A two-helix minibinder against a DUF6968 protein

The binder covers a mixed surface on a DUF6968 domain-containing protein from Alphaproteobacteria: a short stretch of strand, a helix bearing both charged and nonpolar side chains, and a neighboring patch of proline and leucine. All structures and binding effects described here are predicted by computation, and none is measured in a laboratory.

Target sequence: MIIAERILKLVSGEHAGATIPVRIHLPEKMADNWACSYEIGWPEGTRISSGFGVDSVQAMALALQKVGTELYMSQHHRDRSLAFEKPGQGYGFPVPKPLRDILIGDDATADGI

Starting binder: SKRDEYLAEIKAVKKVLKGFEEDIAKIIQAMKDNKGDNDLVAFLRHLLSNYQDLLGILKQELADTQKLL

A model of the two together, with the target as the first chain:
Amino acid sequence: MIIAERILKLVSGEHAGATIPVRIHLPEKMADNWACSYEIGWPEGTRISSGFGVDSVQAMALALQKVGTELYMSQHHRDRSLAFEKPGQGYGFPVPKPLRDILIGDDATADGI
Amino acid sequence: SKRDEYLAEIKAVKKVLKGFEEDIAKIIQAMKDNKGDNDLVAFLRHLLSNYQDLLGILKQELADTQKLL
């Protein structure tokens, strides 16, 4: 069950004009933990993975940080092709502390909502 | 140039990798220091596993970028 979605886009390169859906699924109870699945709809193939936690909150928080990391480490980010609304403004996903120095735009300033 | 861009990317990813490795070491030490607090250790174990998965992604990114040189 999808509980959140953000549509990114590619603004240049081979896949210019492509939309990149980022989807977060309802956290689910597993045998010994919780899992929050996510999708990143790359044109090269949809990435599916999960964050895991002791409860639904930790699972979702870790899933969101994994999404943020995967967006910033992507080739499409390096090529300055990946955008939410405009290139250079960031994507609005959290990242673990070691990635904070590479955040761009609104992600770097965390200014207002 | 593209070569300069790849070199800058490699440098940035290596710095992030070092930060993740340092944080992983801190998480492991915290689990050792809090042996017996089962709820805290379980929380830290999931945090550790998440960081290890991300470290793998970063190492793959570094390797892929280095091949472009």

The binder's first helix lies over target P96, P98 and L99, while its second runs from target F52 past K66 and M73 to R78. Each candidate is made from and compared with the incumbent, the best design so far.

The first candidate combines H46V and D53E in the second helix, where H46 touches target N33, F52, G53 and V54, and D53 forms a salt bridge with target K66. It ranks lower. Valine loses N33 while glutamate keeps the bridge, which may implicate position 46, though the two effects cannot be separated.

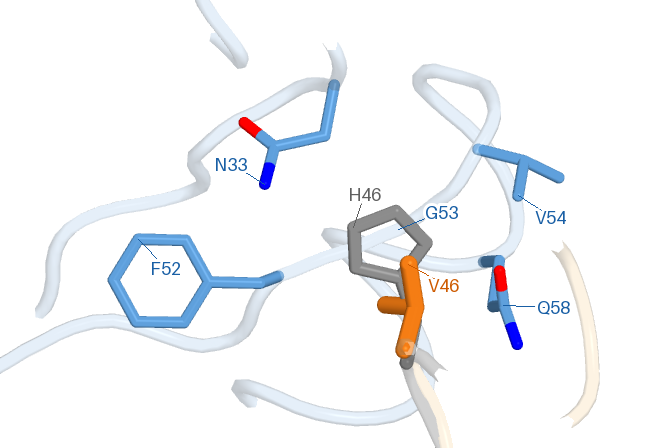
H46V beside target N33, F52, G53 and V54, with the old side chain gray, the new one orange and target residues blue. Each close-up shows one of several predicted models, with close polar atoms joined by dashes; some don't hold up in repeat predictions, and the text doesn't count them.

One turn along, N50D puts a charge on a residue that rests against target L62 and K66. Computed binding goes down, even though aspartate adds a salt bridge to K66 and a hydrogen bond to the backbone of target F52. Stripping water from the carboxylate may cost more than these bonds repay.

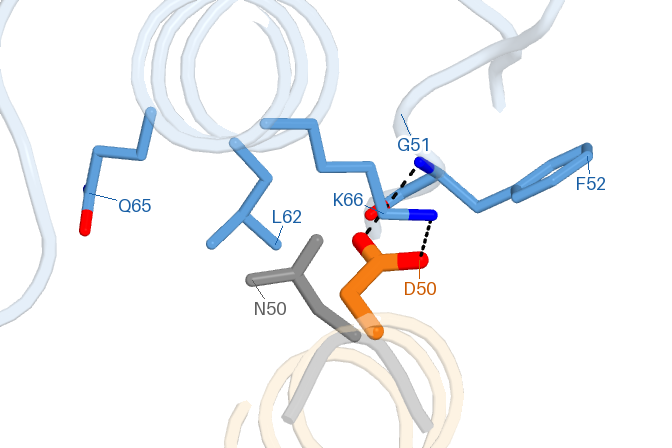
N50D with target F52, L62 and K66.

H46N replaces the histidine lying against target N33 and F52 through V54 with a smaller amide. This candidate is expected to be a far stronger binder and becomes the incumbent. Asparagine hydrogen-bonds to N33 and stays against F52 and G53, and binder N50 now reaches F52 too. Removing the imidazole ring may let the helix settle better against the strand.

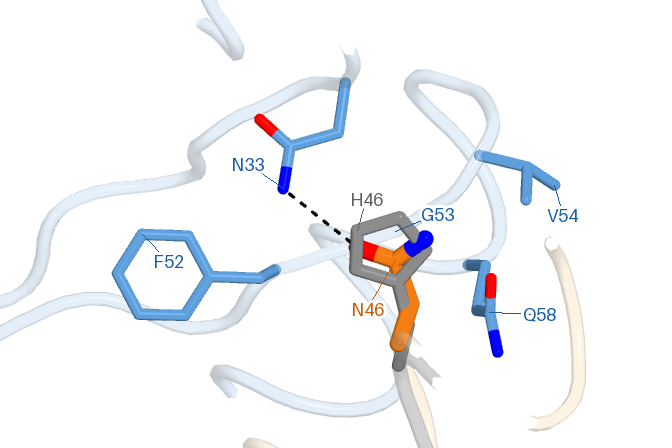
H46N with target N33, F52, G53 and V54.

F43G and N50A shorten two side chains of the second helix. F43 leans on target Q58 and makes a backbone hydrogen bond to it, while N50 touches target L62 and now hydrogen-bonds to target F52 and K66. The pair ranks far lower, and no reliable bound structure emerges. Glycine removes the ring and tends to loosen helices, but neither change is isolated here.

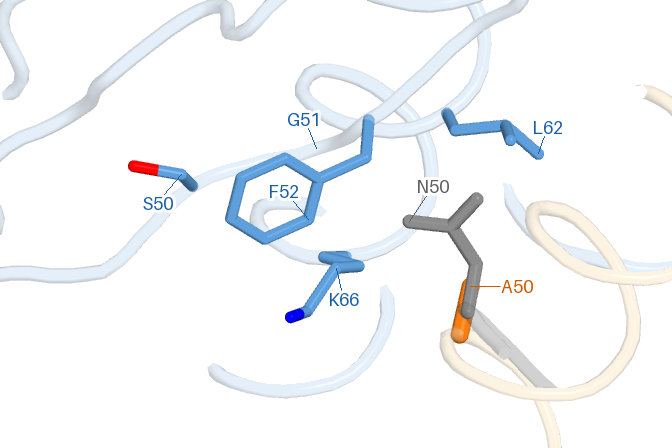
N50A with target F52, L62 and K66.

Another candidate pairs N50A, removing the same hydrogen bonds, with L54M, at a leucine that meets target K66 and T69. Computed binding goes up sharply, and both changes join H46N in the incumbent. A50 touches only target L62, while M54 keeps the leucine's partners and adds target P96. Binder V13 and I57 also gain contact with target M73. A closer nonpolar fit is the likely explanation, with the credit belonging to the pair.

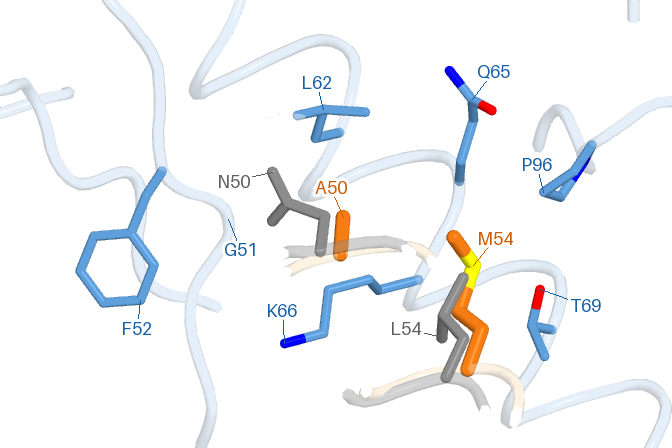
N50A and L54M with target L62, K66, T69 and P96.

N46M lengthens a side chain that, in this incumbent, touches target F52 and G53 without the bond to N33. The rank is about the same, so N46 stays. Methionine keeps both contacts and adds target Q58, suggesting that this position does not require a polar group.

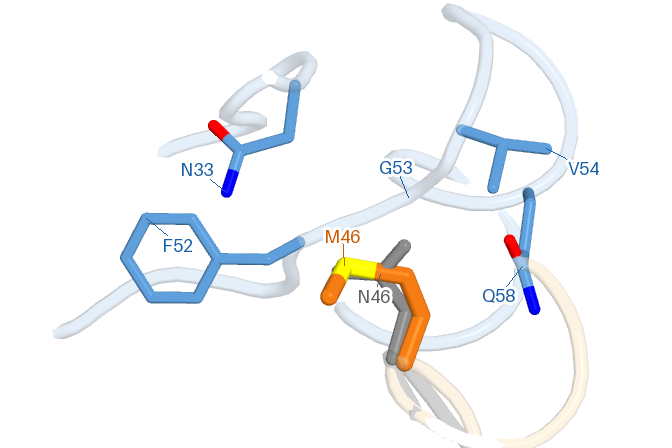
N46M with target F52, G53 and Q58.

F43Y adds a hydroxyl to the ring beside target V54 and Q58, and N46P puts proline against the target strand. Computed binding hardly moves, and neither is kept. Tyrosine holds Q58 but loses V54, while proline retains target F52 and G53. Its place early in the helix may make proline tolerable.

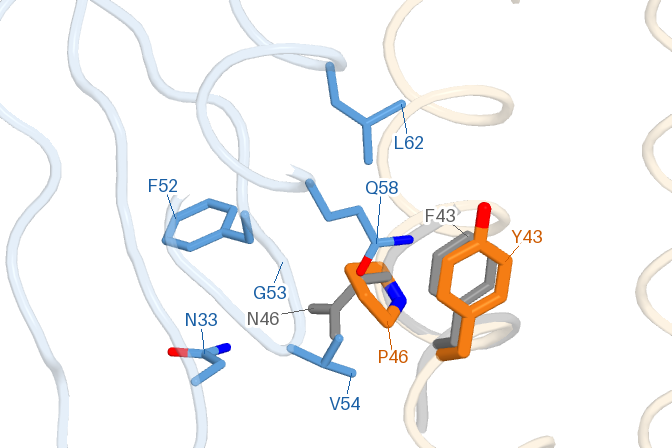
N46P and F43Y with target F52, G53, V54 and Q58.

V13W enlarges a first-helix residue touching target M73, while A50D alters the alanine against target L62. Together they are predicted to impair binding severely. Tryptophan reaches target R78, and aspartate again bonds to target F52 and K66. The added contacts do not explain the result, but a penalty for burying charge would fit both aspartate variants, and the bulky indole may contribute.

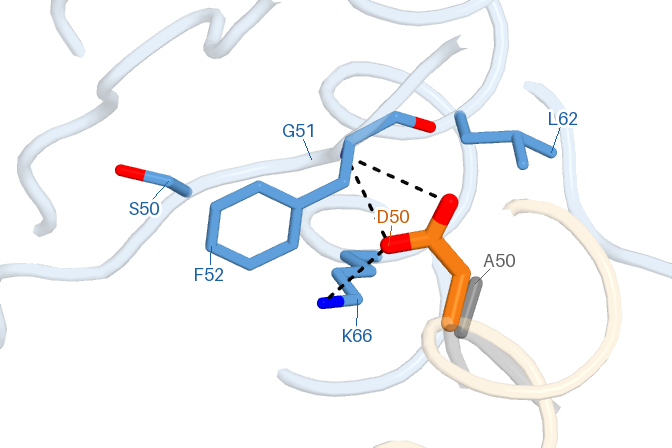
A50D with target F52, L62 and K66.

G19Q, at a first-helix glycine that grazes target P98, accompanies F43Y at the contact with target V54 and Q58. The combination is computed to be roughly neutral, and the incumbent stands. Glutamine rests on P98 and tyrosine keeps both partners, but binder K15 and Y51 lose target D101 and P96, respectively. The gains and losses may cancel.

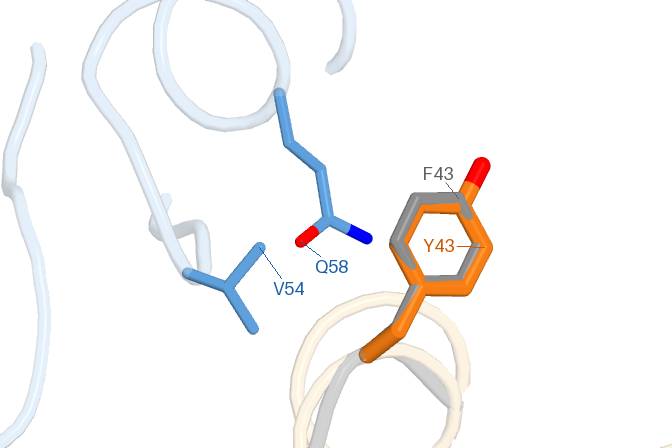
F43Y with target V54 and Q58.

In the first helix, Y6E removes a ring lying against target R78, and G19Y adds one at the glycine near target P98. This candidate is expected to be a much weaker binder. Y19 meets P98, but E6 finds no lasting partner and binder K15 loses its salt bridge. A negative charge may be a poor substitute for a ring against this arginine, although G19Y could also be responsible.

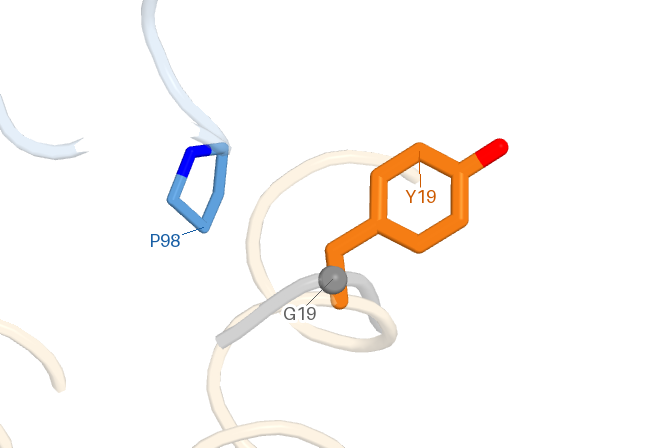
G19Y with target P98.

E5Y alters a residue that only brushes target R80, and M54T shortens the methionine spanning target K66, T69 and P96. Computed binding goes down steeply, and the binder cannot be placed with confidence. The central change seems the likelier cause, since threonine has little reach and is less suited to a helix.

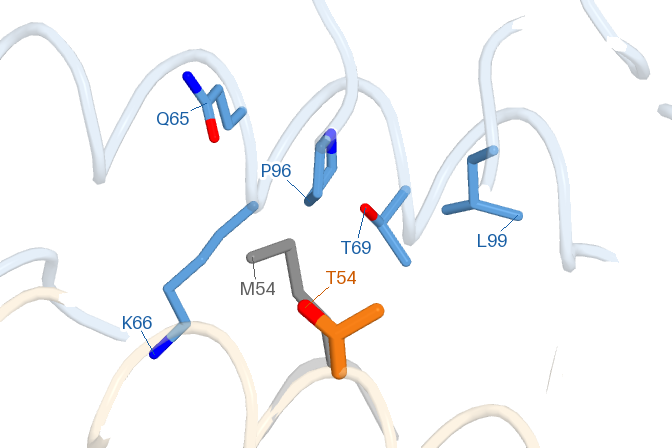
M54T with target K66, T69 and P96.

L47V trims a second-helix leucine in marginal contact with target Q58 and L62. It ranks about level with the incumbent and is not carried forward. Valine makes the same faint contacts, so this side chain probably contributes little to the interface.

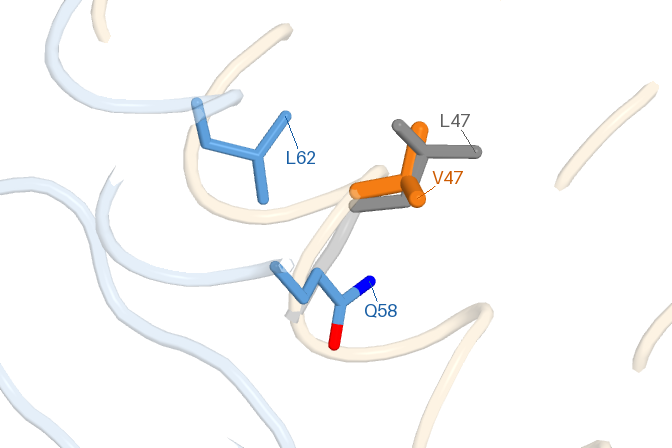
L47V with target Q58 and L62.

V16L enlarges the valine on target P98 and L99, and L68Y replaces a leucine touching target R78 near the binder's end. The pair is computed to be unfavorable. L16 trades P98 for target I102, Y68 makes no stable contact, and binder V13, K15 and T65 lose their hold on target M73, D101 and R78. The larger side chains may nudge the helices out of position.

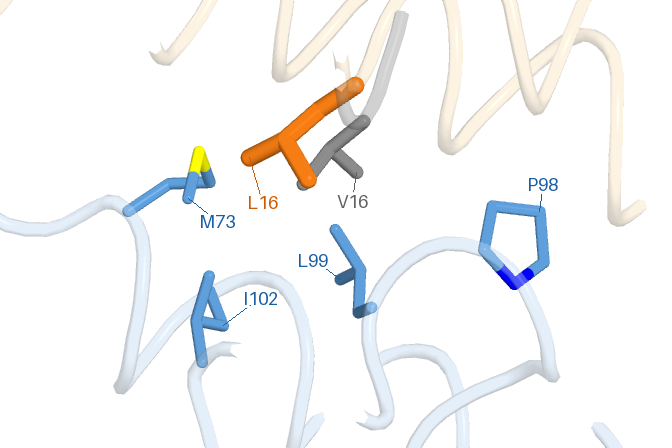
V16L with target P98, L99 and I102.

D23F changes a first-helix residue at the fringe of target P98, while I57K replaces the isoleucine set among target T69, E70 and M73. The candidate ranks far lower. F23 has no persistent partner, and K57 keeps only E70 while approaching target R47. Lost nonpolar contact and repulsion between positive charges are plausible causes, though D23F may share the blame.

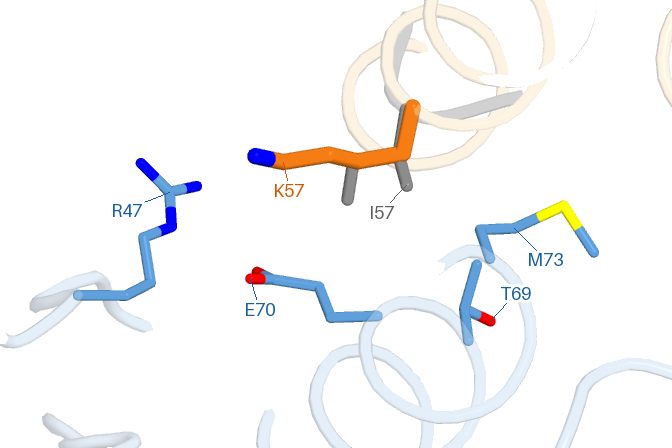
I57K with target R47, T69, E70 and M73.

K15H replaces the lysine paired with target D101, and M54D the methionine against target K66, T69 and P96. These changes are predicted to impair binding greatly, leaving no trustworthy model of the complex. Histidine probably sustains the salt bridge poorly, and aspartate, like threonine, lacks methionine's nonpolar length.

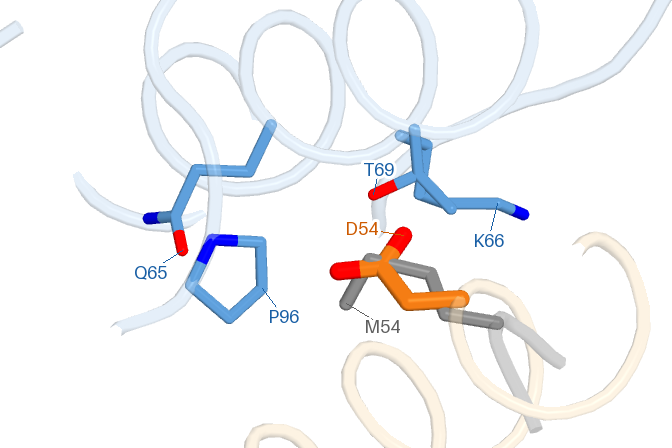
M54D, laid onto the incumbent's pose, with target K66, T69 and P96.

F43N exchanges the ring against target V54 and Q58 for a small amide. A much weaker binder is expected. Asparagine keeps the backbone hydrogen bond and adds another to Q58, but the ring's packing is gone. Together with the tyrosine and glycine variants, this suggests that aromatic surface matters more here than extra hydrogen bonding.

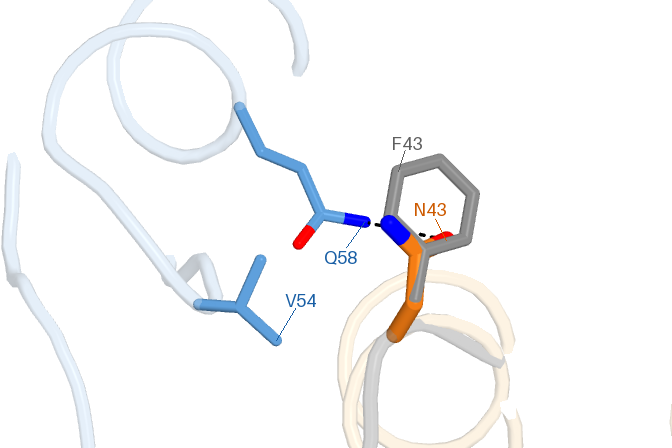
F43N with target V54 and Q58.

The best design overall carries H46N, N50A and L54M. It ranks far higher than the start, and its interface is predicted with confidence.

Final binder: SKRDEYLAEIKAVKKVLKGFEEDIAKIIQAMKDNKGDNDLVAFLRNLLSAYQDMLGILKQELADTQKLL

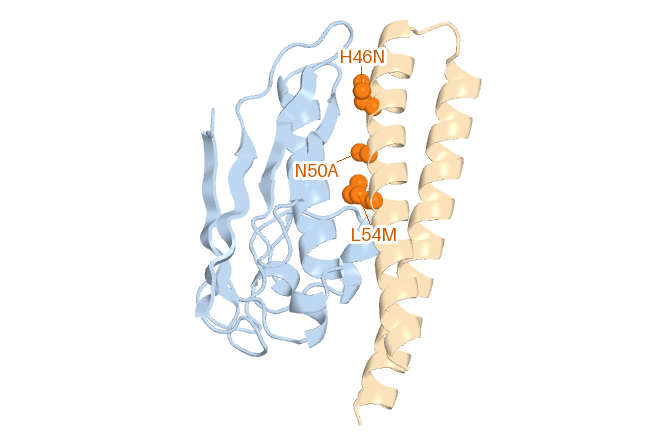
The whole final complex, with the target pale blue, the binder pale orange and side chains that differ from the start as orange spheres.

The predictions favor a largely nonpolar track along the binder's second helix: an aromatic ring at 43 against target Q58, alanine at 50 together with methionine at 54 across target L62, K66, T69 and P96, and aliphatic side chains at 57 and 58 against target M73. At binder position 46, asparagine ranks well above histidine, and methionine and proline appear acceptable. On the first helix, V16 and F20 cover the target's proline and leucine patch, while V13 and Y6 meet target M73 and R78. Binder K15, D53 and E61 supply salt bridges to target D101, K66 and R78.

The clearest things to avoid are aspartate at binder position 50 and asparagine at 43, both of which add polar bonds yet lower computed binding. Paired changes also argue, less directly, against short polar residues at 54, lysine at 57, loss of the ring at 6, and extra bulk at 13, 16 or 68.